# Designing a minibinder for MoaE

The target is molybdenum cofactor biosynthesis protein MoaE from Actinomycetes bacterium.

Target sequence: MSPSGTSNGLGSRRSSGSSRSTPPAYPARAQGPGFGHPATMVLVREGLSVRVTTDPLDPAEAVAAVADEGAGGTCLFLGTVRDHSEEGPVTGLTYESWDELALARLRELGEELFARWPLRRAVLWHRSGELGVGEISVIVACSAAHRAEAFEACRHGIERLKQDVPIWKKEHLAHGESRWVMGA

Starting binder: MEYTLEQLLKLIEQLEKYFEENGGGKNTRFKQIFEYAKESPEKRKQAVEFVKKFGKDNGFEFKEQ

Every structure here is predicted, and every verdict on binding is computed from those structures rather than measured.

## 1. R29S

Binder R29, in helix 2, hydrogen-bonds to the backbone of target K162, V165 and I167 and packs against V165, P166 and W168. What does a small serine do here?

Result: Predicted affinity is about the same, and the starting binder remains the parent sequence. S29 loses the hydrogen bonds but still meets target P166 and W168, suggesting that those bonds add little net benefit.

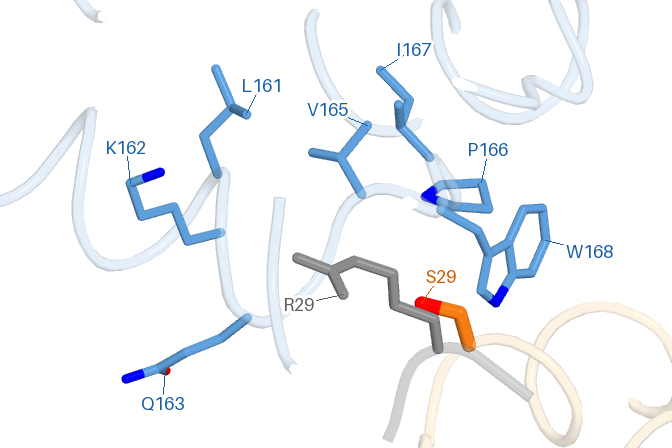
R29S beside target K162 and V165 to W168, with the old side chain gray, the new one orange and target residues blue. In every panel, a dashed line is a polar contact in that particular model; the text counts only contacts that most of the models share.

## 2. N22D and A47H

Binder N22, in helix 1, forms a backbone-to-backbone hydrogen bond with target W180, while A47, in helix 3, rests on target W98. How do these swaps fare together?

Result: The mutant ranks about level and is not kept. H47 still meets W98, but D22 only grazes target R179. The binder shifts, and new contacts with target Q163 and M182 may offset those lost by helix 1.

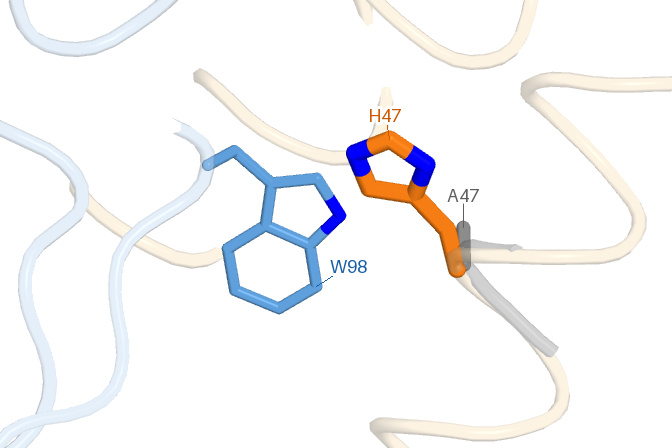
A47H near target W98, with the old binder superimposed on the new pose.

## 3. Y18L and F19T

In helix 1, binder Y18 packs against and hydrogen-bonds to target W180, and F19 contacts target W168 and W180. What happens without these rings?

Result: Predicted binding is essentially unchanged, so the parent sequence stays. Neither new residue makes steady contact, and binder N22 loses its bond to W180. The starting design apparently depends little on these contacts.

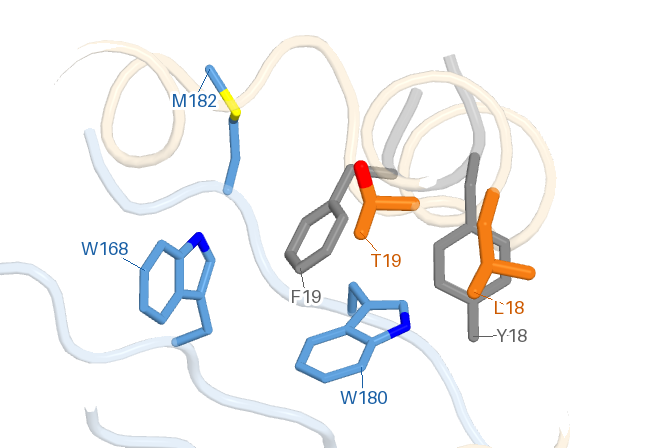
Y18L and F19T near target W168, W180 and M182.

## 4. Y18S, N27Q and A47M

Binder Y18 contacts target W180, loop residue N27 brushes target W168, M182 and G183, and A47 lies against target W98. What follows from swapping all three?

Result: The mutant ranks lower and is dropped. It cannot be placed reliably on the target, so contacts offer no explanation.

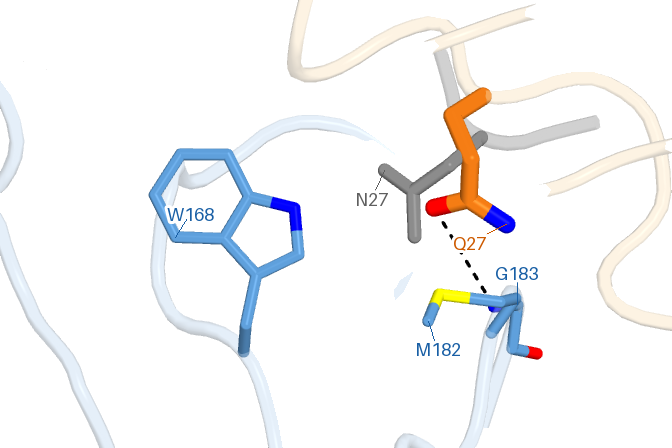
N27Q near target W168, M182 and G183.

## 5. F19W, F30L and K53Q

Binder F19 touches target W168 and W180, F30 in helix 2 also meets W168, and K53 in helix 3 has no steady partner. How does this combination compare?

Result: Predicted affinity is lower, and the parent sequence stands. The swaps may disturb packing around W168, but the binding position is too uncertain to tell.

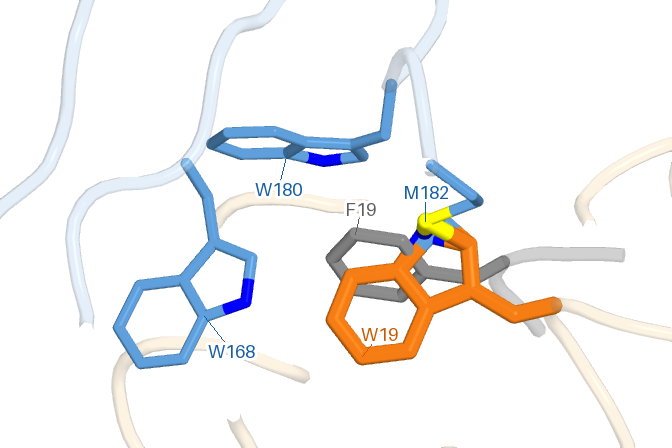
F19W near target W168, W180 and M182.

## 6. K43L

Binder K43, in helix 3, makes no lasting contact with the target. Does a leucine here matter?

Result: The swap is predicted to boost binding greatly, and this mutant becomes the parent sequence. L43 only skims target W98. Elsewhere, binder N27 gains a hydrogen bond to target W168, and binder R29 and Q32 pack against target D164 and P166 respectively, though R29 loses its bond to K162. Leucine may suit the nonpolar surroundings of W98 or steady the helix; its direct contact hardly explains the gain.

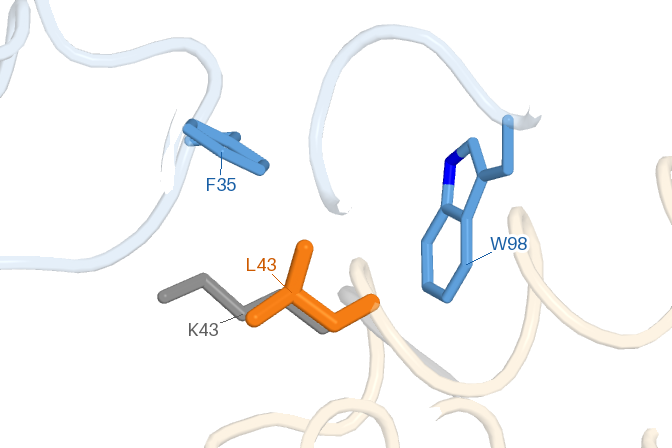
K43L near target F35 and W98, with the old binder superimposed on the new pose.

## 7. G24L

Binder G24 sits in the loop after helix 1, lightly touching target W180 through G183. What does adding a side chain do?

Result: The mutant is predicted to bind far more weakly and is discarded. L24 forms a backbone hydrogen bond with W180, but the binder shifts, pulling Y18 off target W180 and F19 off target W168. The loop probably needs glycine's small size or flexibility.

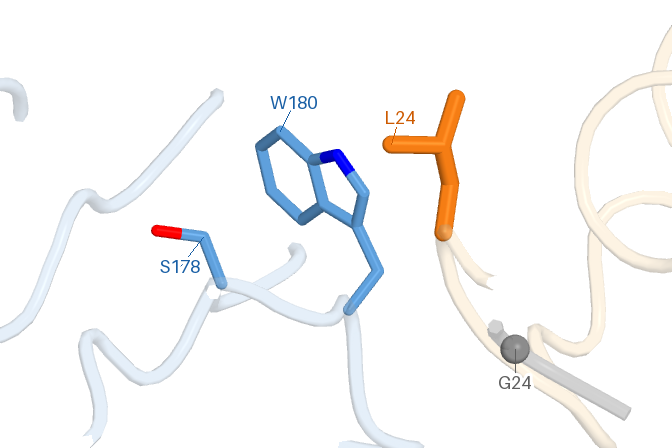
G24L near target S178 and W180, with the old binder superimposed on the new pose.

## 8. Q46K and A47G

Binder Q46 and A47, in helix 3, both pack against target W98, and Q46 also hydrogen-bonds to it. How do lysine and glycine compare?

Result: Predicted affinity is higher, and both swaps enter the parent sequence. K46 still lies against W98 and adds a salt bridge to target E100. G47 barely reaches W98, while binder A37 now packs there. The charge pairing and extra room could both contribute.

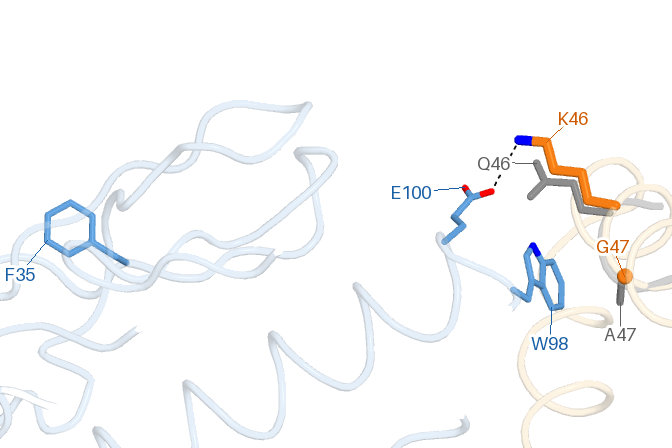
Q46K and A47G near target F35, W98 and E100.

## 9. G25D

Binder G25, another loop glycine, just grazes target M182. What is the effect of aspartate?

Result: The swap is computed to be unfavorable and is not kept. D25 packs against M182, but binder N27 loses its hydrogen bond to target W168. A charge beside nonpolar methionine, or a stiffer loop, may be the cost.

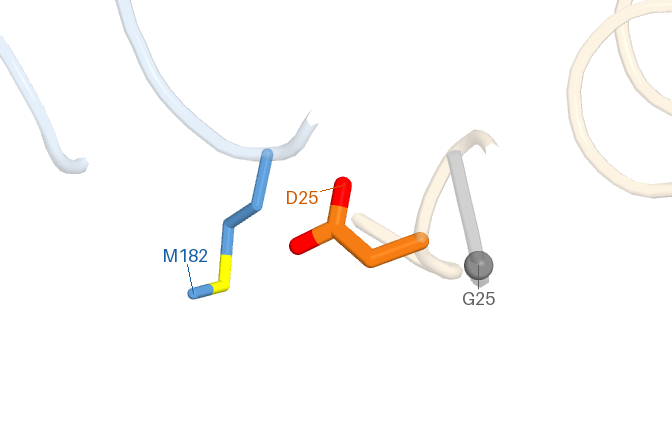
G25D beside target M182.

## 10. K26S, R29Y and F54M

Binder K26 brushes target M182. R29 packs against target D164, P166 and W168 and bonds to the V165 and I167 backbone. F54, in helix 3, contacts target E96, W168 and W180. How does changing all three turn out?

Result: The mutant ranks much lower, leaving the parent sequence in place. S26 still brushes M182, Y29 keeps the V165 bond but not the I167 bond, and M54 loses E96. The binder shifts, and helix 1 loses contacts with both W168 and W180. Removing the ring at 54 is a plausible, though unisolated, cause.

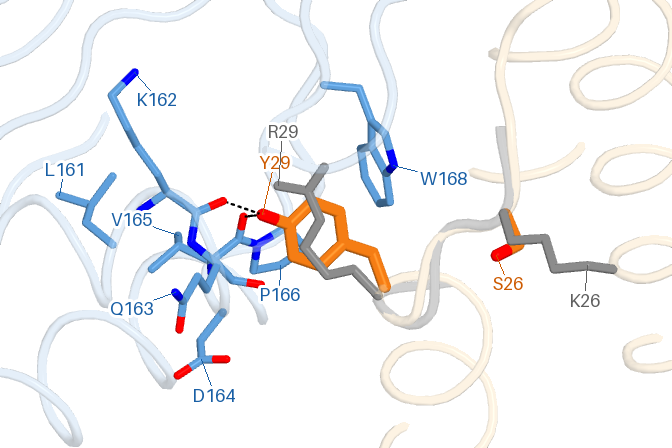
R29Y and K26S near target L161 to P166 and W168.

## 11. F19V, R29Y and I33V

Binder F19 contacts target W168 and W180, R29 lies along target D164 to W168, and I33, in helix 2, meets target W98 and W168. What comes of tyrosine with two smaller side chains?

Result: This mutant is predicted to bind more tightly and becomes the parent sequence. V19 keeps only W180, while V33 adds target L101. Y29 packs along the whole D164 to W168 stretch and hydrogen-bonds to the K162 and V165 backbone. Its ring may fit that surface well, but Y29 also appears in mutant 10, so the credit belongs to the combination.

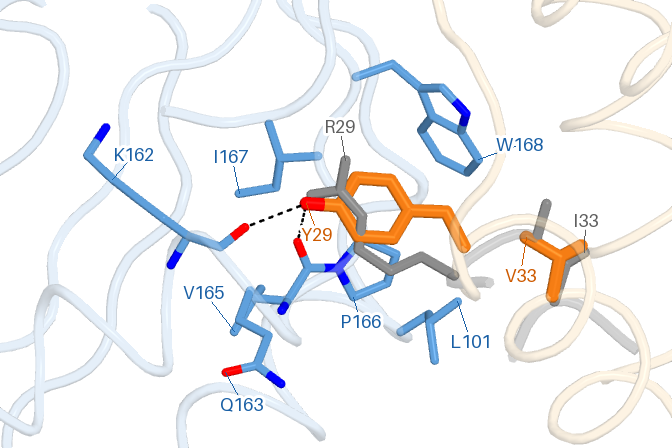
R29Y and I33V near target L101, K162 and V165 to W168.

## 12. K26Y, N27V and F54Y

In the binder's loop, K26 grazes target M182 and N27 packs against it. Binder F54 meets target E96, W168 and W180. Where do these swaps lead?

Result: Predicted affinity is far lower, and none is kept. In a shifted pose, Y26 meets target Q163 and V27 meets target G183 and A184. Y54 retains W168 and bonds to the G183 backbone, but it leaves W180, as do binder Y18 and V19. Its hydroxyl may fit poorly among the tryptophans, though the loop swaps could also be responsible.

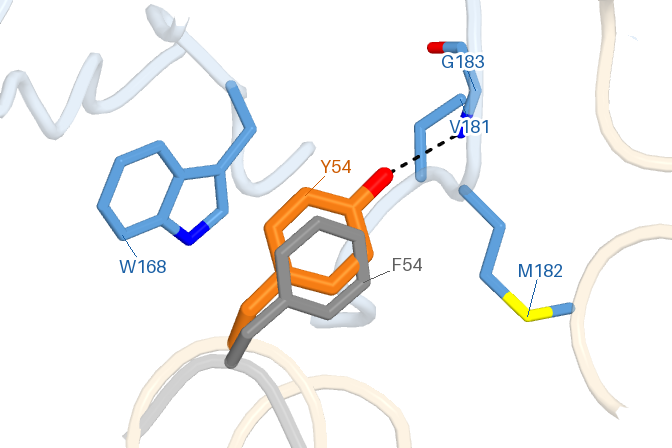
F54Y near target W168 and V181 to G183, with the old binder superimposed on the new pose.

## 13. Y18L and F50Y

Binder Y18 packs against and bonds to target W180, while F50, in helix 3, contacts target S97, W98 and W168. What do leucine and tyrosine change?

Result: The pair is predicted to diminish binding sharply and is dropped. L18 makes no steady contact. Binder Y50 and V33 both lose W168, although V19 gains it. Y18L was tolerated in mutant 3, which casts suspicion on the added hydroxyl at 50, but the parent sequence has since changed.

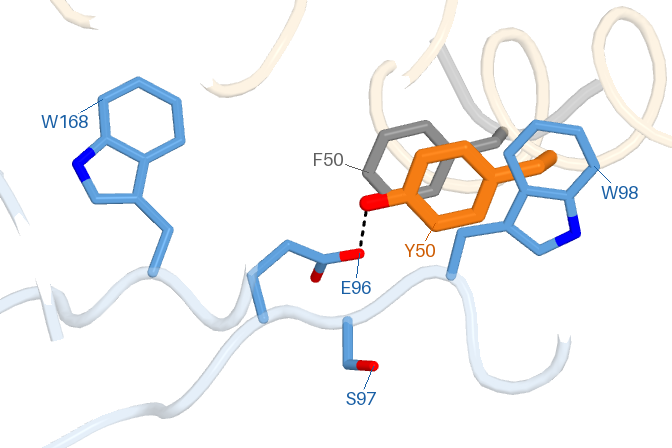
F50Y near target E96, S97, W98 and W168.

## 14. V19A and N22D

Binder V19 packs against target W180, and N22 pairs with its backbone. How do alanine and aspartate fare?

Result: The mutant ranks far lower, so the parent sequence holds. A19 loses steady contact, D22 loses the backbone bond, and binder Y18 no longer hydrogen-bonds to W180. Similar losses were tolerated in mutants 2 and 3, so the present design may rely more on helix 1.

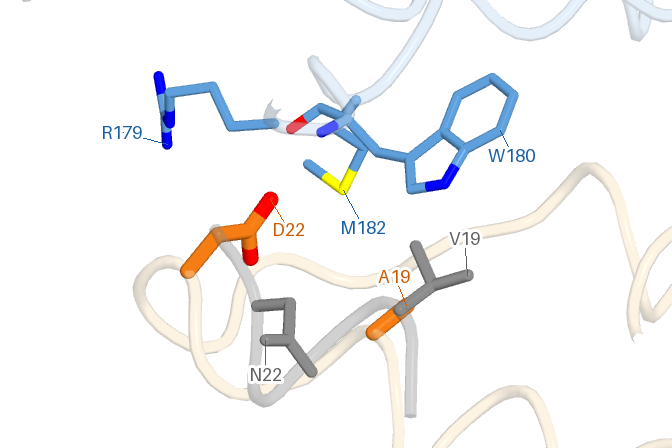
N22D and V19A near target R179, W180 and M182, with the old binder superimposed on the new pose.

## 15. Q32Y and F50K

Binder Q32, in helix 2, hydrogen-bonds to target R105 and the D164 backbone and rests on P166. Binder F50 contacts target S97, W98 and W168. What happens when both change?

Result: The swaps are computed to be highly unfavorable and are discarded. No reliable pose emerges. Placing a charge between the tryptophans could be costly, as could losing glutamine's hydrogen bonds.

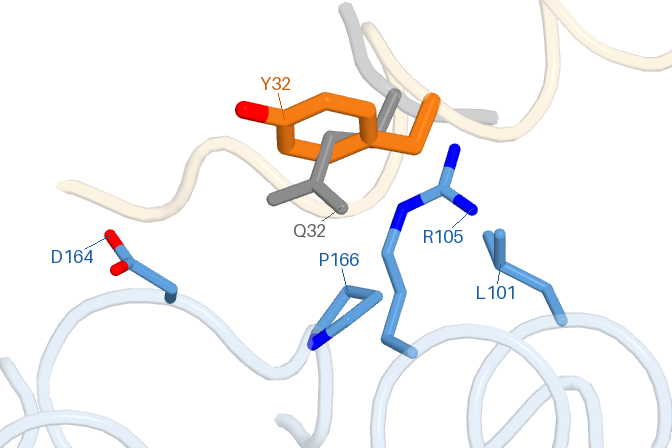
Q32Y near target L101, R105, D164 and P166, with the mutant superimposed on the earlier design's pose.

## 16. V19F, Y29Q and L43K

Binder V19 contacts target W180, Y29 covers target D164 to W168, and L43 skims target W98 and E100. What if two revert while 29 becomes glutamine?

Result: Predicted binding is much weaker, and the parent sequence stays. F19 regains W168, and K43 has no steady contact. Q29 bonds to the V165 and I167 backbone but packs only against W168. Reduced packing may contribute, and mutant 6 suggests that restoring K43 is costly.

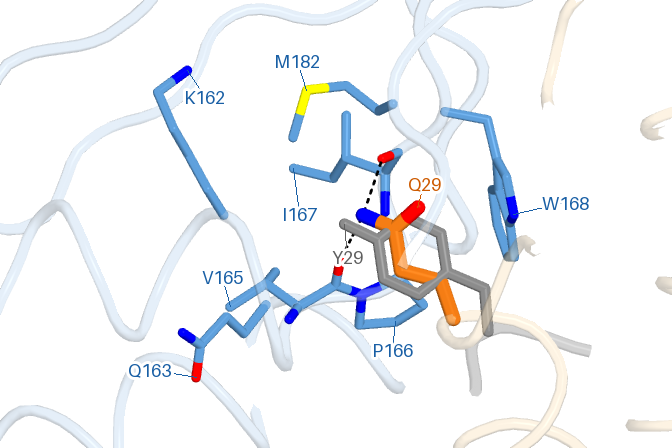
Y29Q near target K162, V165 to W168 and M182.

## 17. K46M

Binder K46 lies against target W98 and forms a salt bridge with target E100. How does an uncharged chain of similar length compare?

Result: Predicted affinity is much lower, and lysine stays. M46 touches both residues but cannot form the salt bridge, and binder Y18 and V19 lose target W180. This lone swap suggests that the charge helps hold the whole binder in position.

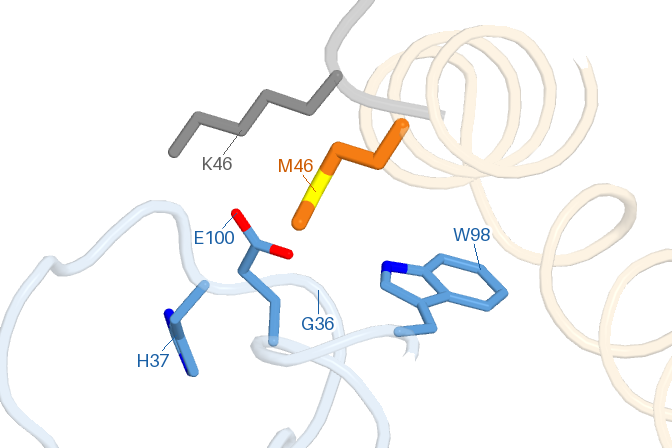
K46M near target G36, H37, W98 and E100.

## 18. K26Y and K46Q

Binder K26 lightly touches target M182, while K46 contacts target W98 and pairs with E100. What follows from replacing both lysines?

Result: The mutant ranks far lower and is not kept. Its placement is uncertain. Losing the charge at 46 would fit mutant 17, but K26Y may also contribute.

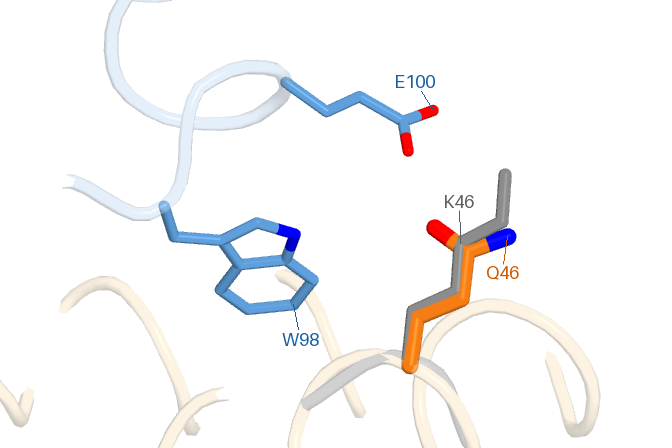
K46Q near target W98 and E100, with the mutant superimposed on the earlier design's pose.

## What this target wants

The best design is mutant 11, carrying F19V, R29Y, I33V, K43L, Q46K and A47G. It ranks far higher than the start, and its interface is predicted with confidence.

Final binder: MEYTLEQLLKLIEQLEKYVEENGGGKNTYFKQVFEYAKESPELRKKGVEFVKKFGKDNGFEFKEQ

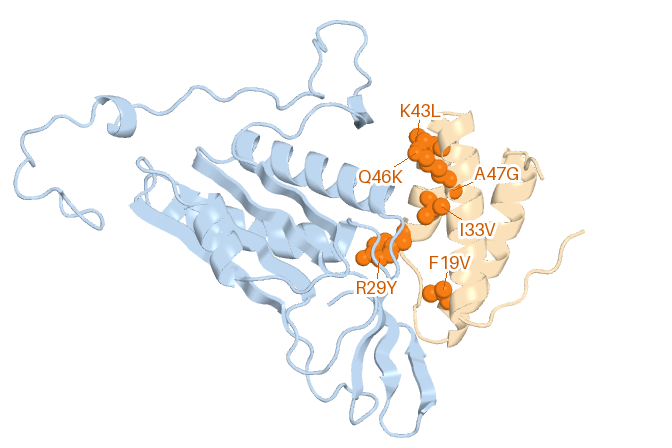
The final complex, with the target pale blue, the binder pale orange and side chains that differ from the start as orange spheres.

The predictions favor nonpolar packing around target W98, W168 and W180. Binder F30, V33, Y36, F50 and F54 supply much of it, with Y18, V19 and N22 meeting W180. Around this core, the clearest preferences are leucine at binder position 43 and a positive lysine at 46, facing target E100. Binder Y29 and Q32 provide packing and hydrogen bonds along the target loop around P166, although Y29, like V19, V33 and G47, is supported only in combination.

The predictions disfavor the tested replacements for binder G24 and G25, and removal of the charge at 46. Mutants that replace binder F50 or F54, even with tyrosine, also rank much lower, though always alongside other swaps.